A phenylalanine, set on a helix among leucines, an isoleucine and several charged side chains, is the landmark of this site. The target is a DUF3806 domain-containing protein from Streptomyces (possibly just one domain of it), and the binder is a helical minibinder of 80 residues. Every structure and outcome here is computed, with no assay behind it.

Target: MSTVDERAPRAREMRPYAAAFVARVTAGNRLPLDYSVASLRIVDFLIDGLRKGGADRDRVRGALLGLGAYVGEVLVRHAGAVWVDYDADQRAYFGQPVGVRMPDERVWNPLGKVRNRFDLGGPDESLQTFYLTLHGRARKAAA

Starting binder: MSEEERIKKRVEEFKEILESEDVDENQIKELFELLRAGVIPEVQEALGMTIDELFDKLDEINDKMADVFSAEDWLDLLEN

This is the structural model for those sequences.
């Protein structure tokens, strides 16, 4: 994998990318993209619209990057994750330049997960469901 | 008409579409313009819906939206 052909940002740029994405999306349509875990339902909806609208991946690349940055930032804010630059082996394995590391040291690929939902669709590729599965049996409870 | 009254009118238009049993092509086009008008939080509050509930209803319509809207229309929503 050539580093010269790298189009995705570095780890340190991901929070600003998510913020810029949120600012653009909420300027005209005020979707409640407030970095909450519940807002990942909206991410699933938006990806489905792009997929069902017949877009090819190259055309939607920027939107998918923004959505992926947003998903990763949700994990940073609510699950204690940190953005990391992948090393060469990780880039080859994940097909992405950056991802998030969870407090248990597991590495997750939010950019890749967003791309997979765009390519494949269906409940197995839900970003909301995957977040909940990643944190085990975490559930919203009255306490 | 005040800004609050304009928002209330758009919220009522949104509700009417969501409650319709037989959404037609014109209502789908209107729904997309209402999404761009930025009233989702107000619709959610007026209907007493969670994000999940509201977007489950929108998903029921979304398949029909694929027949009406291109990827460019969806990109405009995300980029403008």
């Amino acid at each position: 994998m050539s580093t010269v052909d790298e189009r995705a940002p570095r780890a340190r740029e991901m929070r600003p990318y998510a913020a810029a994405f949120v600012a653009r999306v909420t300027a005209g349509n005020r979707l409640p993209l407030d970095y909450s875990v519940a807002s990942l339902r909206i991410v699933d909806f938006l990806i489905d619209g792009l997929r069902k609208g017949g877009a090819d991946r190259d055309r939607v690349r920027g939107a998918l990057l923004g959505l992926g940055a947003y998903v990763g930032e949700v994990l940073v804010r609510h699950a204690g994750a940190v953005w990391v630059d992948y090393d060469a082996d990780q880039r080859a394995y994940f097909g992405q330049p950056v991802g998030v590391r969870m407090p248990d040291e597991r590495v997750w690929n939010p950019l890749g997960k967003v791309r997979n939902r765009f390519d494949l669709g269906g409940p197995d590729e839900s970003l909301q469901t995957f977040y909940l599965t990643l944190h085990g049996r975490a559930r919203k409870a009255a306490a | 008409m005040s800004e609050e009254e304009r928002i209330k009118k758009r919220v009522e238009e949104f509700k009417e579409i969501l409650e319709s049993e037989d959404v037609d092509e014109n209502q789908i086009k209107e729904l997309f313009e209402l999404l761009r008008a930025g009233v989702i939080p107000e619709v959610q509050e007026a209907l007493g819906m969670t994000i999940d509930e509201l977007f489950d209803k929108l998903d029921e319509i979304n398949d029909k939206m694929a027949d009406v809207f291109s990827a460019e229309d969806w990109l405009d929503l995300l980029e403008n």

In the starting model, the target's Phe45 meets binder Phe55, Leu58, Asn62 and Trp74, while target Arg41 and Arg59 pair with binder acids. Each step makes replacements in the parent, meaning the best binder so far.

## Step 1: positions 23 and 44

Between the parent and Val23Ile + Gln44Ile, the better predicted binder is the variant. Neither position had a steady target contact, and now Ile44 merely grazes target Pro32, so the contacts explain little. Both replacements carry forward.

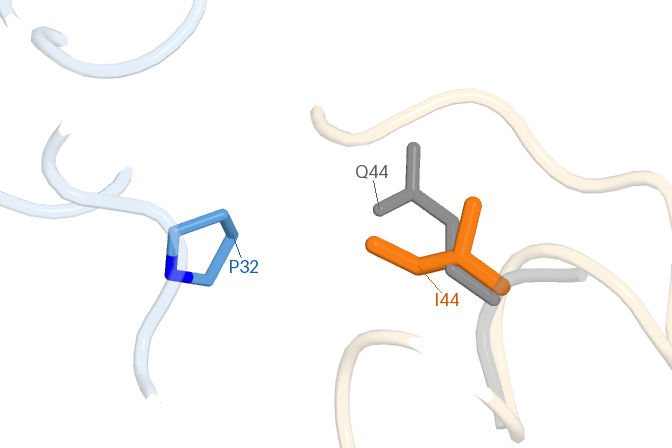
Gln44Ile beside target Pro32, with the old side chain gray, the new one orange and the target blue. Each close-up shows one of several predicted models, with close polar atoms joined by dashes; only those that persist from model to model count as bonds in the text.

## Step 2: positions 35 and 80

With Leu35Met + Asn80Lys, predicted affinity roughly matches the parent's. Leu35 only brushed target Asn29, whereas the longer methionine reaches target Phe45. Lys80, like the asparagine, skims the area around target Arg24. The added packing brings no evident net gain, and the parent stays.

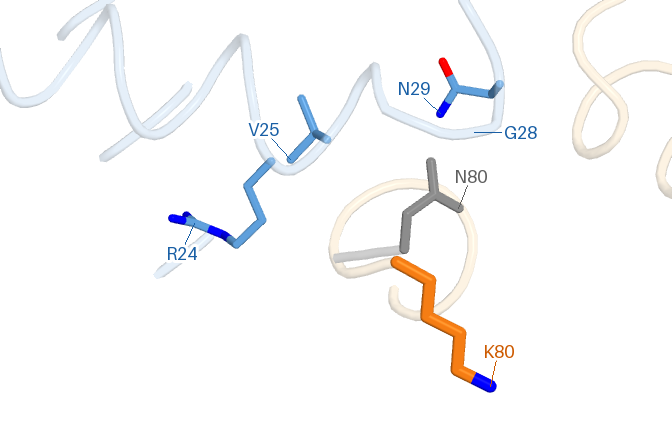
Asn80Lys near target Arg24, Val25, Gly28 and Asn29.

## Step 3: positions 35 and 36

The Leu35Glu + Arg36Ile mutant should bind far less avidly than the parent. Ile36 rests against target Asn29, which the arginine only grazed, but Glu35 has no steady contact. Packing against target Pro32, Ile42 and Val60 is lost elsewhere, suggesting that these helix 2 changes unsettle the wider fit.

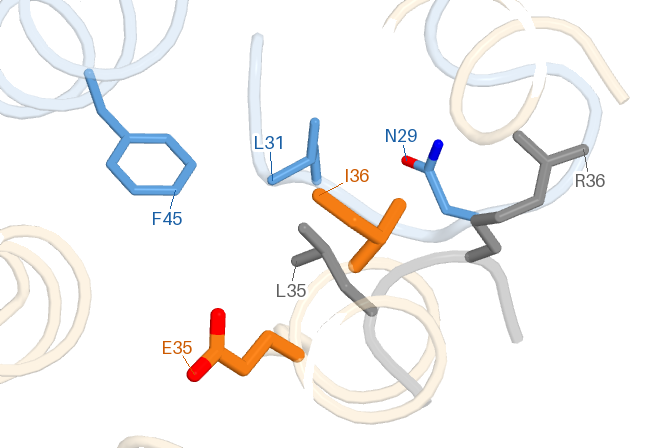
Leu35Glu and Arg36Ile with target Asn29, Leu31 and Phe45.

## Step 4: positions 56 and 80

The computed verdict on Asp56Arg + Asn80Asp is weaker binding. Asp56 formed a salt bridge with target Arg41, and an arginine there faces a like charge instead. That plausibly hurts, even though binder Asp52 picks up a bridge to Arg41. Asp80 also loses the light contacts at the binder's tail.

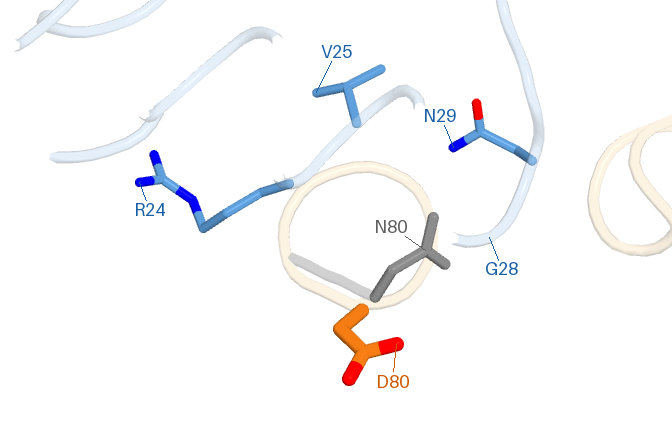
Asn80Asp near target Arg24, Val25, Gly28 and Asn29.

## Step 5: positions 44 and 75

Ile44Val + Leu75Val is predicted to be highly detrimental. Leu75, on helix 5, lay against target Leu50, Arg59 and Val60; the shorter valine reaches only Val60, probably leaving that patch underfilled. Val44 loses touch with target Pro32, and the binder's contacts with target Arg30 disappear too.

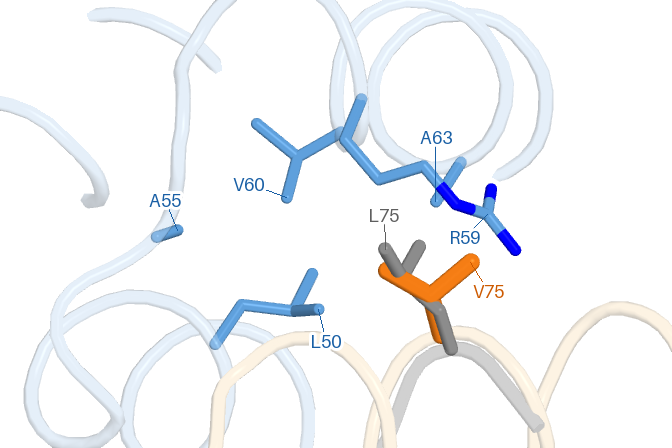
Leu75Val among target Leu50, Ala55, Arg59, Val60 and Ala63.

## Step 6: positions 55 and 56

My expectation is that Phe55Tyr + Asp56Glu greatly weakens binding. Tyr55 still sits against target Arg41, Ile42 and Phe45 but loses the backbone hydrogen bond to Arg41, and Glu56 gives up the salt bridge. Both changes look conservative, so this stretch of helix 4 may need precise geometry.

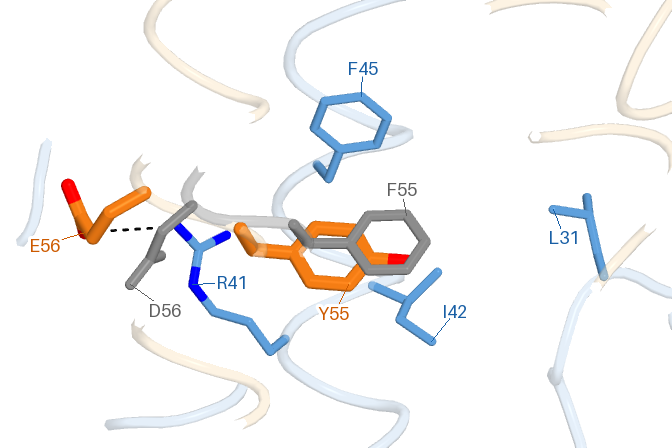
Phe55Tyr and Asp56Glu facing target Leu31, Arg41, Ile42 and Phe45.

## Step 7: positions 69 and 71

Of the parent and Phe69Tyr + Ala71Leu, the models favor the parent. Leu71 keeps the backbone hydrogen bond with target Gly53, but its packing moves from target Leu50 and Gly53 to Arg59 and Val60. Binder Trp74 loses target Leu46 and Lys52, perhaps nudged by the extra bulk. Position 69 stays peripheral.

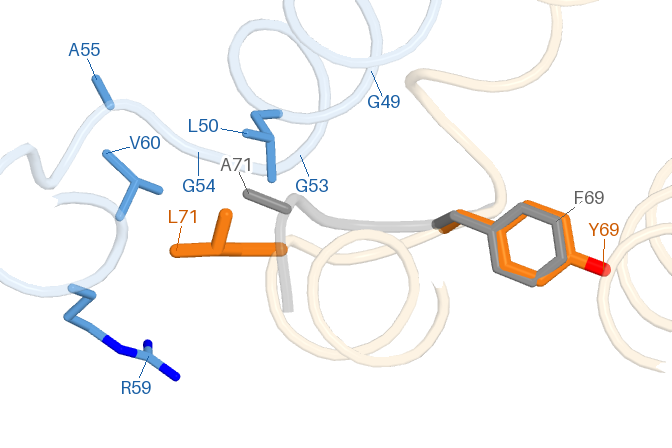
Phe69Tyr and Ala71Leu near target Leu50, Gly53, Arg59 and Val60.

## Step 8: positions 55 and 72

For Phe55Leu + Glu72Lys, modelled affinity falls far below the parent's. Leu55 keeps the ring's packing partners but not the backbone hydrogen bond to target Arg41. Lys72 replaces a salt bridge to target Arg59 with a like charge. Either could account for the drop.

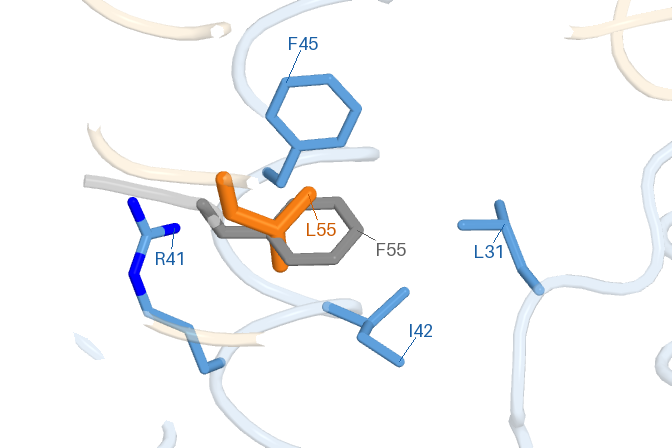
Phe55Leu against target Leu31, Arg41, Ile42 and Phe45.

## Step 9: positions 40 and 52

The Ile40Leu + Asp52Glu mutant is expected to bind much as the parent does. Leu40 sits more loosely on target Pro32, while Glu52 preserves the hydrogen bond to target Gln128 and also meets target Ala38. These similar side chains seem tolerated, but the parent stays.

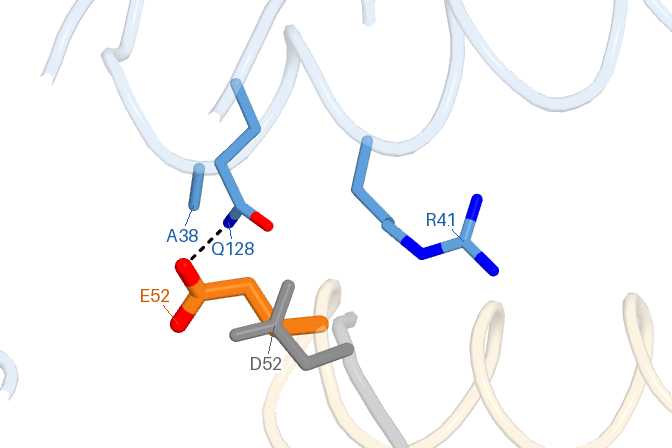
Asp52Glu with target Ala38, Arg41 and Gln128.

## Step 10: positions 36 and 59

For Arg36Phe + Asp59Glu, the predicted verdict is worse binding. Phe36 gains packing on target Leu31. The longer acid at 59 switches its salt bridge from target Arg41 to Lys52 and remains close to the like charge of target Asp48. Letting go of Arg41 may be the cost.

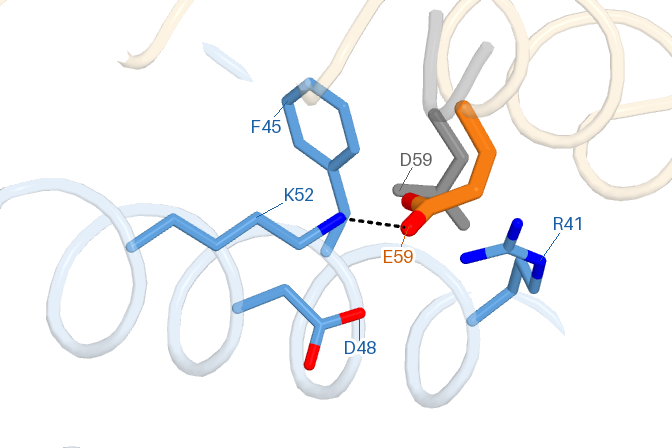
Asp59Glu among target Arg41, Phe45, Asp48 and Lys52.

## Step 11: position 44

Applied alone, Ile44Lys is predicted to be about neutral, and the parent stays. The faint contact with target Pro32 goes, so it probably contributed little. This also makes Leu75Val the likelier source of the loss in step 5.

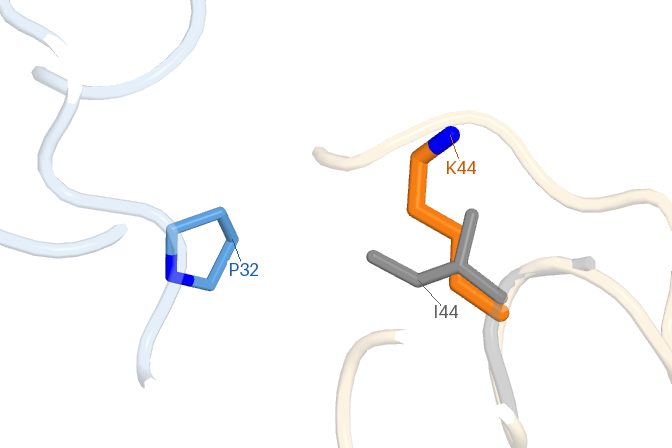
Ile44Lys beside target Pro32.

## Step 12: positions 35 and 55

I expect Leu35Arg + Phe55Trp to weaken binding severely. The complex cannot be placed reliably, so there are no new contacts to read. A larger ring may not fit where Phe55 met target Arg41, Ile42 and Phe45, but the new charge at 35 could equally be responsible.

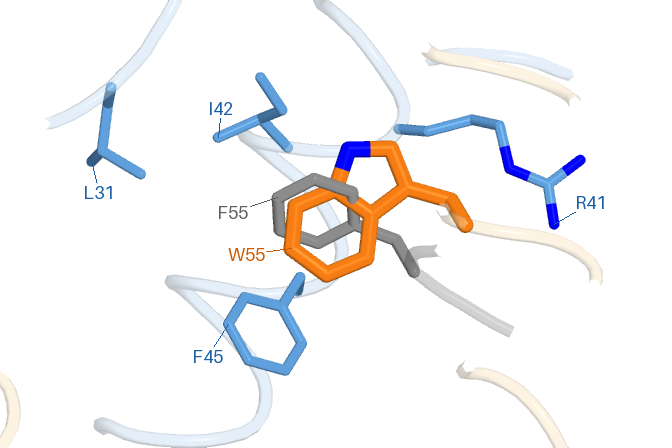
Phe55Trp with target Leu31, Arg41, Ile42 and Phe45.

## Step 13: positions 9 and 28

Set against the parent, Lys9Glu + Ile28Ala is the better predicted binder. These positions, on helices 1 and 2, have no steady target contact before or after. Elsewhere, binder Ile40 gains target Leu31 and binder Asp63 bridges to target Lys52, but both also happened in neutral steps, so the gain is unexplained. Both replacements carry forward.

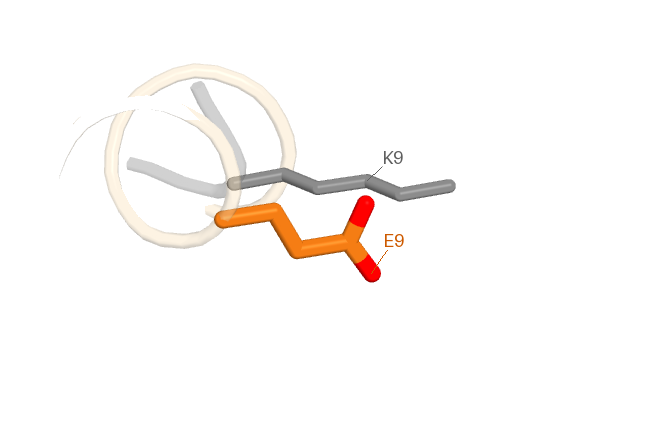
Lys9Glu, with no target residue close enough to draw.

## Step 14: positions 71 and 72

With Ala71Tyr + Glu72Ala, computed affinity decreases. Tyr71 keeps alanine's contacts with target Gly53 and Ala55 and adds packing and a hydrogen bond to target Arg59. Ala72, however, cannot form the salt bridge to that arginine, and the tyrosine apparently does not compensate.

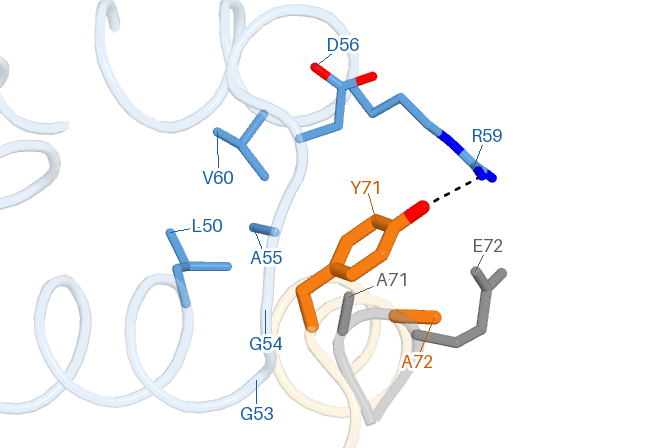
Ala71Tyr and Glu72Ala near target Gly53, Ala55 and Arg59.

## Step 15: positions 38 and 59

The Gly38Gln + Asp59Lys mutant should bind much more weakly than the parent. Lys59 turns the repulsion from target Asp48 into a salt bridge but abandons target Arg41, possibly the more valuable partner. Gln38 keeps its backbone hydrogen bond to target Arg30 and adds packing there, though replacing a loop glycine may strain the backbone.

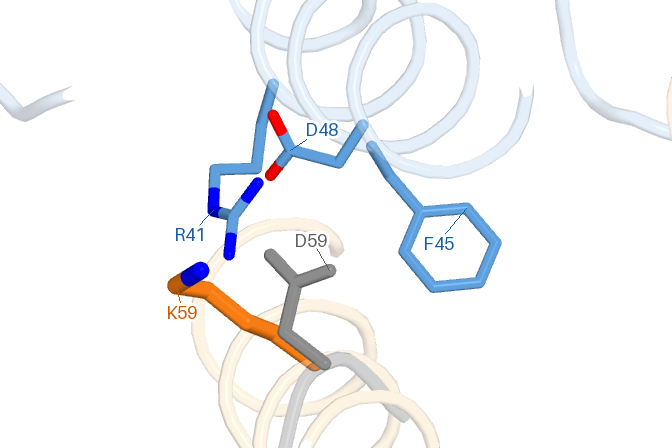
Asp59Lys with target Arg41, Phe45 and Asp48.

## Step 16: position 62

The modelled verdict on Asn62Phe is improved binding. In the parent, Asn62 only skims target Asp48, Gly49 and Lys52, whereas the new ring packs against target Phe45. This single replacement earns the credit, most likely by covering more of that hydrophobic side chain, and it carries forward.

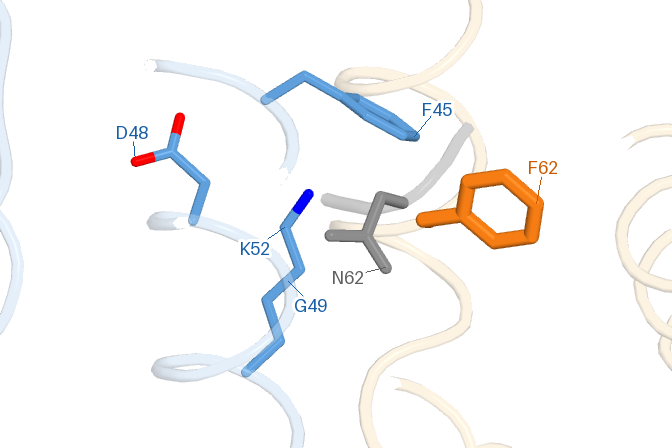
Asn62Phe with target Phe45, Asp48, Gly49 and Lys52.

## Step 17: positions 59 and 63

Asp59Asn + Asp63Gly is predicted to be roughly neutral, so the parent stays. Asp59 bridged to target Arg41 and Lys52; the asparagine instead hydrogen-bonds to Arg41 and target Asp48, with no charge repulsion. Gly63 drops the other bridge to Lys52. Across the variants at 59, keeping hold of Arg41 seems to matter more than charge.

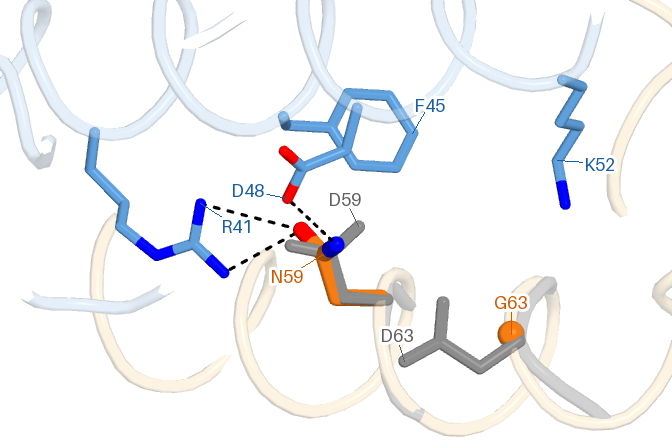
Asp59Asn and Asp63Gly near target Arg41, Phe45, Asp48 and Lys52.

## Step 18: positions 40 and 41

My prediction is that Ile40Thr + Pro41Glu sharply weakens binding. Thr40 loses the packing on target Leu31 and Pro32, and Glu41 trades proline's contact with target Arg30 for a like charge near target Asp34. Binder Gly38 and Glu42 also release Arg30, so helix 3 appears to lose its footing on this loop.

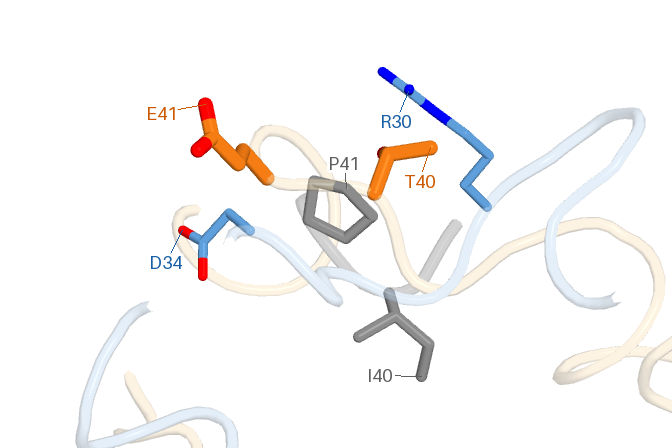
Ile40Thr and Pro41Glu near target Arg30 and Asp34, with the old binder laid onto the new pose.

## What the predictions favor

The overall best comes from step 16 and carries Lys9Glu + Val23Ile + Ile28Ala + Gln44Ile + Asn62Phe. It is predicted to bind far better than the start, with a confidently modelled interface.

Final binder: MSEEERIKERVEEFKEILESEDIDENQAKELFELLRAGVIPEVIEALGMTIDELFDKLDEIFDKMADVFSAEDWLDLLEN

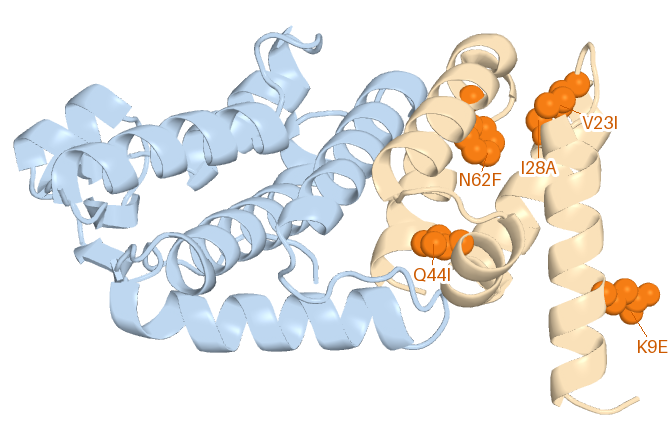
The final complex, with the target pale blue, the binder pale orange and the changed side chains as orange spheres.

The predictions favor hydrophobic cover for target Phe45, supplied by binder Leu35, Phe55, Leu58, Phe62 and Trp74. Binder Leu75 and Leu78 extend that cover around target Leu50, while Ile40 and Pro41 rest on the loop from target Arg30 to Pro32. Around this core, the models favor acids at binder 42, 56 and 72, facing target Arg30, Arg41 and Arg59, and a short polar side chain at 59 that reaches Arg41.

Since most replacements came in pairs, the warnings are tentative. Avoid replacing binder Phe55, shortening Leu75, enlarging Ala71, making Ile40 polar, charging position 35 or 41, or putting positive residues opposite the target's arginines.